The target is a DUF559 domain-containing protein from Pseudomonadota.

Target sequence: MSTHEKLLTADNPILRQRAKAMRQEMSEAEAKLWQHLRAGRLNGYKFRRQQPMGNYIVDFMCVTPKLIVEADGGQHAEQAGYDHARTAYLNSLSFTVLRFWDHEILQQTNDVLTEILRVLQELEKQAAQAD

Starting binder sequence: MGELEDVEARREDGYVRLRVKVKGEPPINYPPMFDEEARALANYIREEEAKYRIQGKIRLPEEAREIIAREIEEALR

Backbone model:
């Protein structure tokens, strides 16, 4: 890969996200959240991490009900369009997206988990009413 | 109210490209989007946001949302 191609890859959020997943890296906040979500530890809801969704890879995904949870480290403003387009696409697939700041996950973990659980239960209730 | 300064929406090489500039804010440069993604974005912009809390989410001026969504849709034709 040429130096020019490497610079283009570094400026492409989709390719950067795929490179992170290939390295299987998790931030401190992601690791802390995963310890609470893995193995059905949050009321039996099944989450998977680093799941591909179209051109995106999401941090944590529950399929039933459809919920995506992501840690946000306070990225550059130039990533705002990427985040906007990504959320719109995930919503078009009927996924609800929750994002929490890294510091919320690290410092207010129980509040974050309470909110995740509340949303999961609300989504199940909504799904039951739509059938 | 933020004023919409510029919207550039075009189809190029099989992708929809979008750049939005709101007065007093940095430009919003979107990634290249396939038609399905661009359509999803236009719908999302009109409807404001996802159902639940999203940190760091862009807040486009209400008056600009229909304009931006229509520019995306014109690029999709």
């Amino acid at each position: 890969m040429s130096t020019h191609e490497k610079l283009l890859t570094a400026d492409n959020p989709i390719l950067r996200q795929r490179a992170k997943a290939m390295r299987q890296e998790m931030s401190e906040a992601e690791a802390k959240l995963w310890q609470h979500l893995r193995a059905g530890r949050l009321n039996g809801y099944k989450f998977r991490r680093q799941q591909p969704m179209g051109n995106y890879i999401v941090d944590f995904m529950c399929v039933t009900p459809k919920l995506i949870v992501e840690a946000d480290g306070g990225q550059h403003a130039e990533q705002a369009g990427y985040d906007h387009a990504r959320t719109a696409y995930l919503n078009s697939l009927s996924f609800t997206v929750l994002r929490f700041w890294d510091h919320e996950i690290l410092q207010q973990t129980n509040d974050v988990l309470t909110e995740i659980l509340r949303v999961l239960q609300e989504l199940e209730k909504q799904a039951a009413q739509a059938d | 109210m933020g004023e919409l300064e510029d919207v550039e929406a075009r189809r190029e090489d099989g992708y929809v490209r979008l750049r939005v500039k709101v007065k007093g804010e940095p430009p919003i440069n979107y990634p290249p989007m396939f038609d399905e993604e661009a359509r999803a974005l236009a719908n999302y912009i009109r409807e404001e946001e996802a159902k639940y809390r999203i940190q760091g989410k862009i807040r486009l001026p209400e008056e600009a949302r229909e304009i931006i969504a229509r520019e995306i849709e014109e690029a999709l034709r």

All structures and effects on binding here were computed, so they are plausible estimates rather than measurements.

## Trial 1: A40L

A40L, in the binder's first helix, was predicted to destabilize the complex. The alanine had only grazed target A88, Y89 and S92. Leucine packed against S92, but elsewhere contacts shifted, and the hydrogen bond from binder E37 to target Y56 was lost. The larger side chain may have disturbed how the helix sat. The starting design remained the parent.

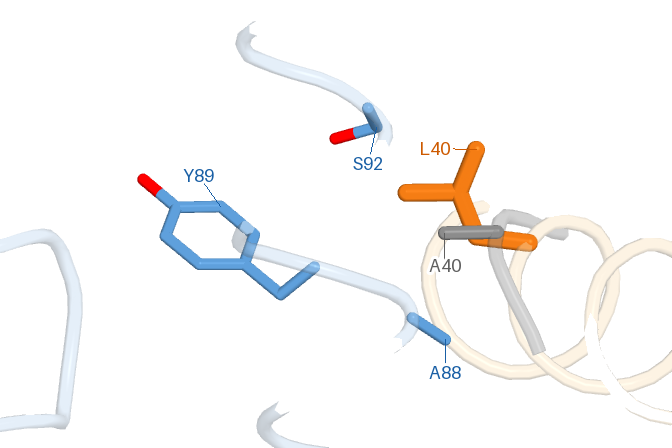
A40L beside target A88, Y89 and S92, with the old side chain gray, the new one orange and target residues blue. Here and below, any dashes link polar atoms that lie close in one sampled model; the text goes by what most predictions agree on, which may be fewer bonds.

## Trial 2: L41N

The neighboring substitution L41N was computed to be highly unfavorable. Leucine had packed against H84 and A88, one turn apart on a target helix, and with asparagine no reliable binding arrangement emerged. A polar amide was probably a poor replacement on this ring-and-methyl surface.

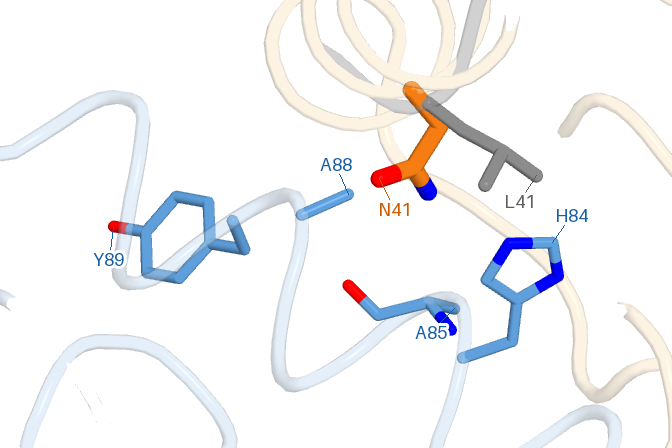
L41N laid onto the parent's pose, with target H84, A85, A88 and Y89.

## Trial 3: L41P

L41P was expected to hurt badly. The binder, previously resting on target H84 and A88, could no longer be placed with confidence. Proline has less reach than leucine and lacks the backbone NH that a helix uses, so both packing and helix shape may have suffered.

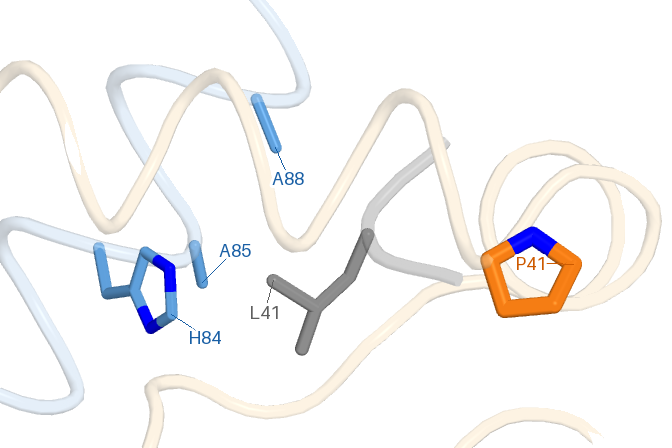
L41P laid onto the parent's pose, with target H84, A85 and A88.

## Trial 4: P26I, P31L and E36M

Together, P26I, P31L and E36M were predicted to destabilize the complex severely. In the binder's loops, P26 had made no lasting target contact, while P31 had packed against target Y82 and A85. E36, in the first helix, had leaned on target Y89. The variant's placement was uncertain. Losing the rigid proline at 31 was a possible cause, but no substitution was tested alone.

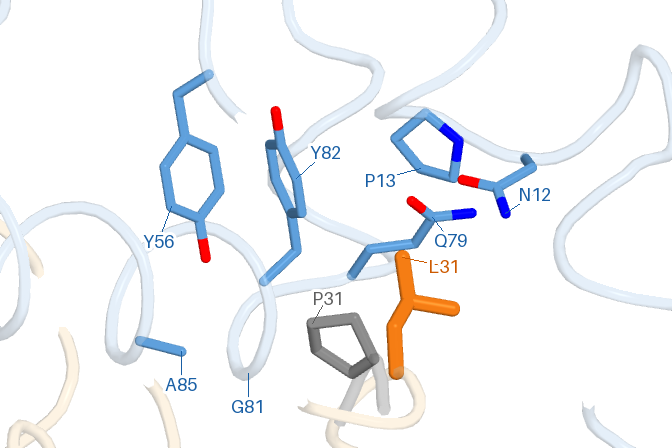
P31L with nearby target residues, including G81, Y82 and A85.

## Trial 5: L41A

L41A was computed to be very unfavorable, again leaving no dependable pose. Alanine is nonpolar and suits a helix, so this result was instructive: it suggested that leucine's bulk was needed to fill the space against target H84 and A88.

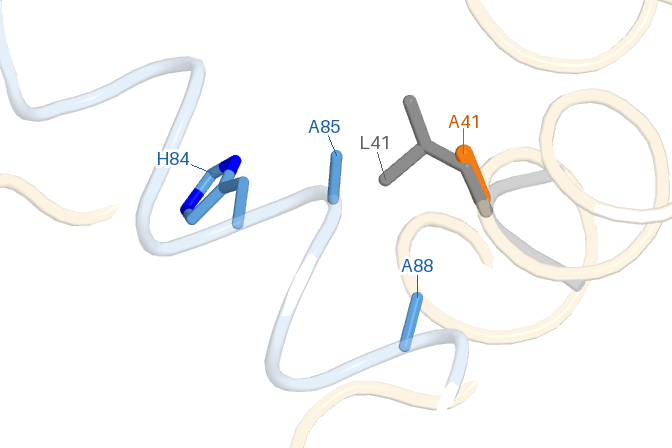
L41A with target H84, A85 and A88.

## Trial 6: L41N, A50Y and Y52F

Combining L41N with the loop substitutions A50Y and Y52F was expected to hurt greatly. Binder A50 had lacked a consistent target contact, and Y52 had packed against target T96. No convincing complex formed in the prediction. Since L41N alone had done the same, little could be learned about the other two.

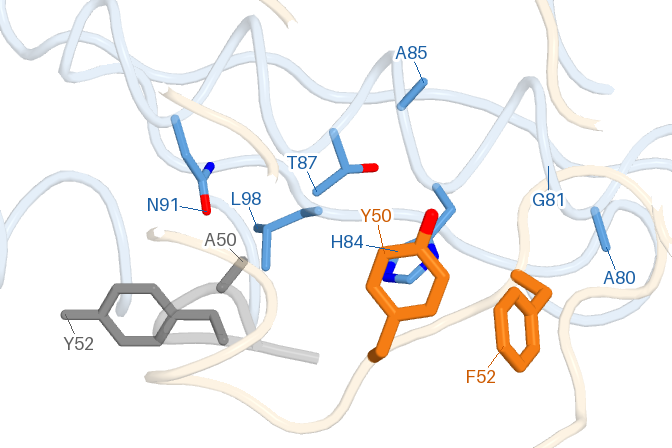
Y52F and A50Y laid onto the parent's pose, with target residues including H84, T87, N91 and L98.

## Trial 7: L41Q

With L41Q, the complex was predicted to be strongly destabilized, and the binder had no well-defined position. Glutamine is close to leucine in size but has a polar tip. Taken with the earlier variants, this implied that packing on target H84 and A88 required both bulk and hydrophobicity.

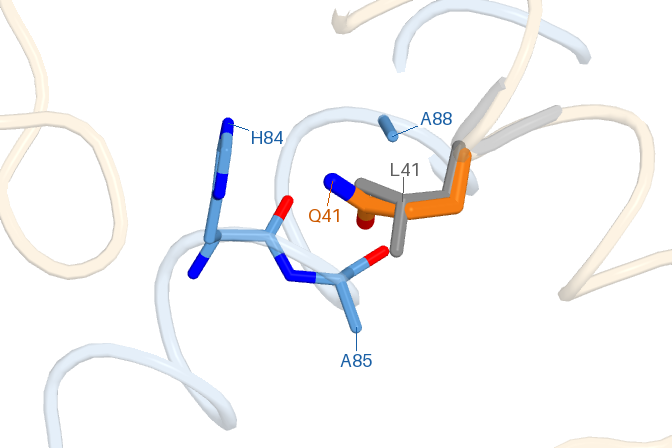
L41Q laid onto the parent's pose, with target H84, A85 and A88.

## Trial 8: F34P

F34P, in the loop before the binder's first helix, was computed to be unfavorable. Phenylalanine had packed against target N55, whereas proline kept no regular contact. Binder Q55 also lost its packing on target R99, and binder I58 came away from target A80 and H84. Removing the ring or constraining the loop may have loosened the wider interface.

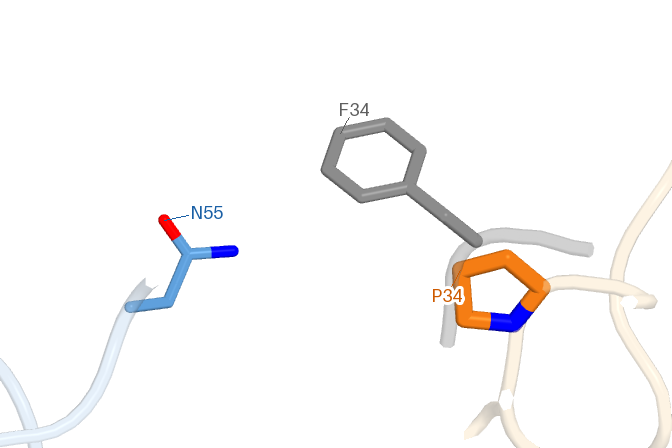
F34P with target N55.

## Trial 9: E37L

E37L, in the first helix, was predicted to stabilize the complex. Glutamate had hydrogen-bonded to target Y56 and packed against Y89, and leucine kept only the packing. The binder shifted, bringing its I28 onto target A80 in place of I58, and its A40 onto target A88. A nonpolar side chain plausibly suited the Y89 ring well enough to outweigh the lost bond. This variant became the parent.

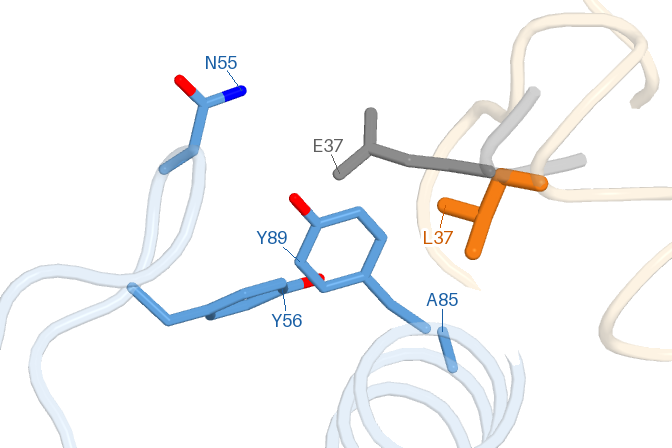
E37L with target N55, Y56, A85 and Y89.

## Trial 10: I28L, Y30F and K57M

The set I28L, Y30F and K57M was expected to hurt considerably, and it yielded no trustworthy pose. In the binder's third strand, I28 had packed on target A80, while Y30 had packed on G81 and H84 and hydrogen-bonded to H84. Loop residue K57 had no persistent target contact. The missing tyrosine hydroxyl was one suspect, though this trial could not separate the three.

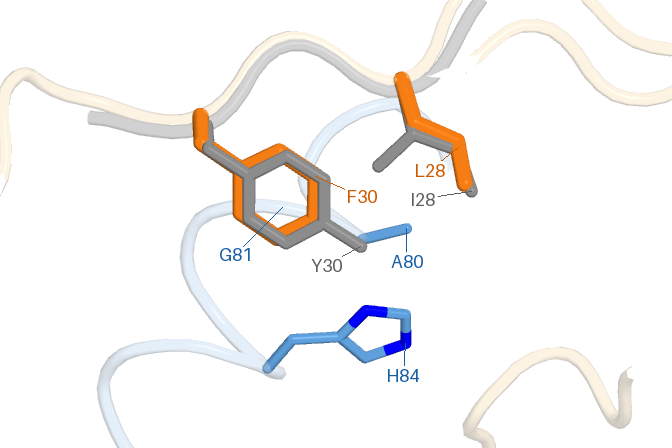
Y30F and I28L laid onto the parent's pose, with target A80, G81 and H84.

## Trial 11: A40L, L41A and Y44I

A40L, L41A and Y44I, all in the first helix, were together computed to be deeply unfavorable. The original residues had all packed against target A88, with L41 also reaching H84 and Y44 reaching T87. The variant could not be positioned reliably. L41A had been enough to cause this in the earlier parent, so the effect of Y44I remained unknown.

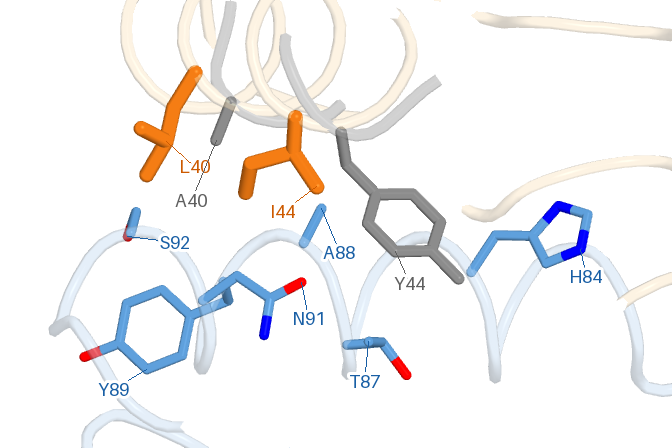
Y44I and A40L laid onto the parent's pose, with target residues including T87, A88 and S92.

## Trial 12: Y30F

Y30F alone was predicted to destabilize the complex sharply. Phenylalanine retained the ring that had lain against target G81 and H84, yet no clear pose resulted. Only a hydroxyl had been removed, which pointed to the hydrogen bond with H84 as an anchor.

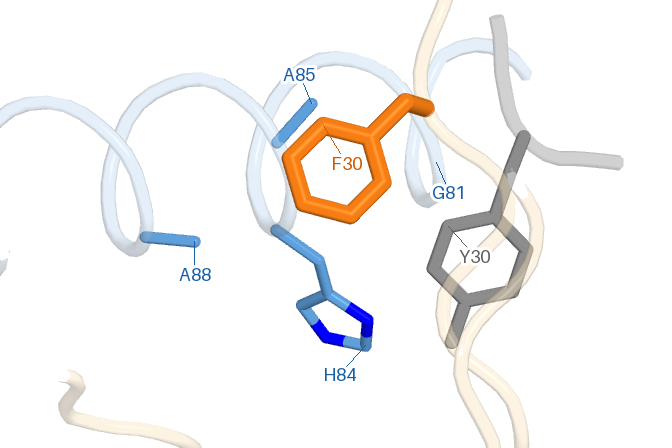
Y30F with target G81, H84, A85 and A88.

## Trial 13: I54Y

I54Y, in the loop after the first helix, was expected to help. In the parent, isoleucine had no stable target contact. Tyrosine packed against target F100 and E115, and its backbone hydrogen-bonded to that of R99. As the binder shifted, its I45 met target H84, its Y52 met T96, and its K57 formed a salt bridge with D72, although its A40 left A88. The long aromatic side chain probably helped seat the loop along the target's strand. This design became the parent.

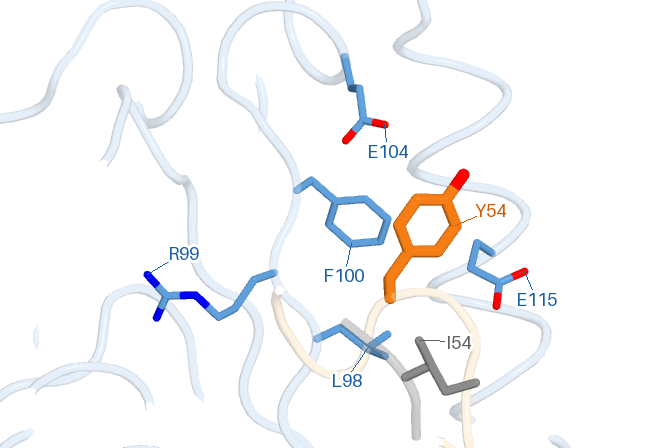
I54Y, with the old binder laid onto the new pose, beside target L98, R99, F100, E104 and E115.

## Trial 14: E48M, G56A and K57G

E48M, G56A and K57G, in the same loop, were jointly computed to be favorable. Binder E48 had packed against target N91, whereas methionine lay on H84, a contact that binder I45 lost. Binder G56 had only brushed target R99. Alanine packed against D72, R99, F100 and W101 and took over from binder Y54 the backbone hydrogen bond with R99. K57G gave up the salt bridge to target D72 and most contact with W101.

A closer fit of the loop may have compensated for that loss, but no single substitution could be credited. All three were carried into the new parent.

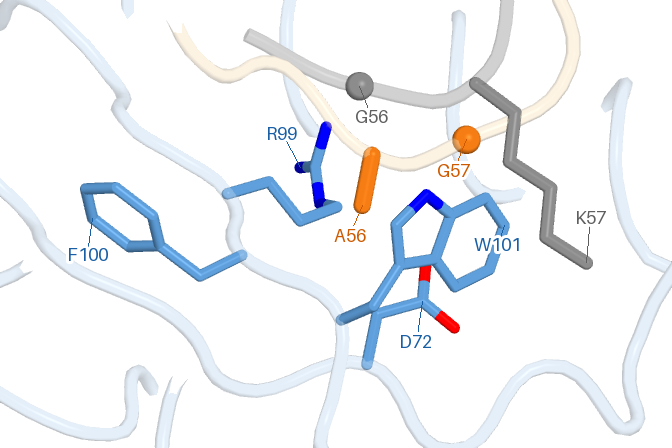
G56A and K57G, with the old binder laid onto the new pose, beside target D72, R99, F100 and W101.

## Trial 15: Y30F

Tried in this parent, Y30F was again expected to hurt badly. This time the ring stayed packed against target G81 and H84, but the hydrogen bond to H84 was gone. That strengthened the inference that the hydroxyl mattered.

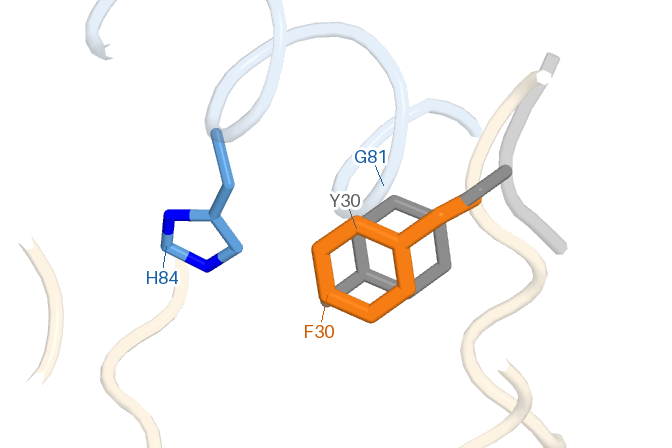
Y30F with target G81 and H84.

## Trial 16: L37F, Y52F and A56N

L37F, Y52F and A56N together were predicted to destabilize the complex markedly. In the binder's helix, F37 kept leucine's contact with target Y89 but lost A85. In the loop, F52 kept target T96 and V119 and traded L98 for E122 and L123. Binder N56 lost alanine's close packing and its backbone hydrogen bond with target R99. Asparagine may have been too large for that site, though the blame could not be apportioned.

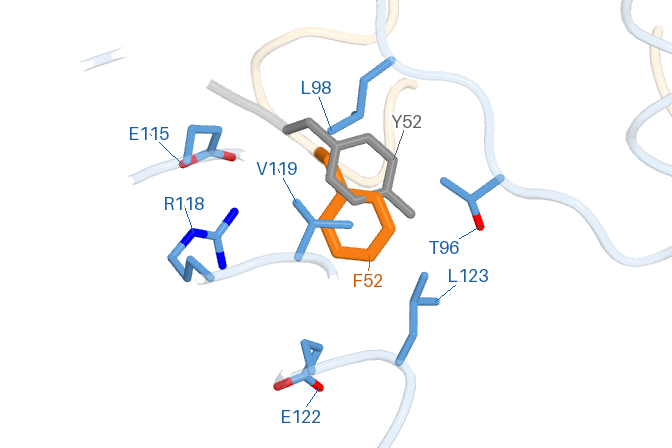
Y52F with target residues including T96, L98, V119, E122 and L123.

## The best design and what the target favors

The design from trial 14, carrying E37L, E48M, I54Y, G56A and K57G, was the best. It was computed to be far more favorable than the start, with a confidently predicted interface.

Final binder sequence: MGELEDVEARREDGYVRLRVKVKGEPPINYPPMFDELARALANYIREMEAKYRYQAGIRLPEEAREIIAREIEEALR

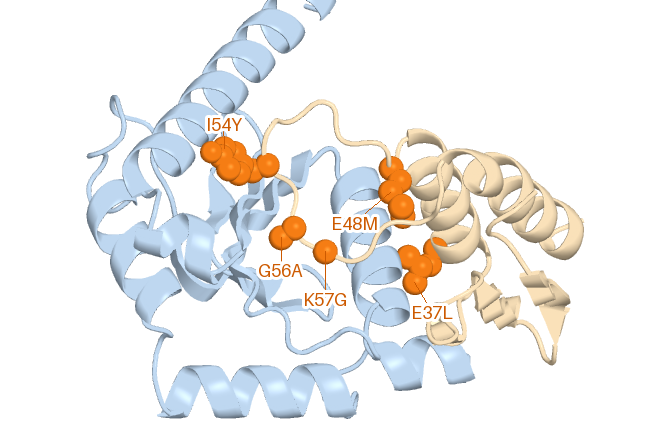
The whole final complex, with the target pale blue, the binder pale orange and side chains that differ from the start as orange spheres.

The predictions favored covering two target surfaces. On the helix bearing H84, A88 and Y89, they favored binder Y30 with its hydrogen-bonding hydroxyl, a bulky nonpolar leucine at 41, leucine over glutamate at 37 and a small residue at 40. Binder P31, Y44 and M48 added packing there, though none was tested alone.

Along the target strand from T96 to W101, they favored tyrosine at binder position 54, which finally packed on target F100, E104 and E115 and hydrogen-bonded to Q108. Binder Y52 and a small A56, paired with the backbone of target R99, accompanied it, with evidence only from combined substitutions.

The predictions argued against removing the hydroxyl at binder position 30, placing a small, polar or proline residue at 41, leucine at 40 and proline at 34.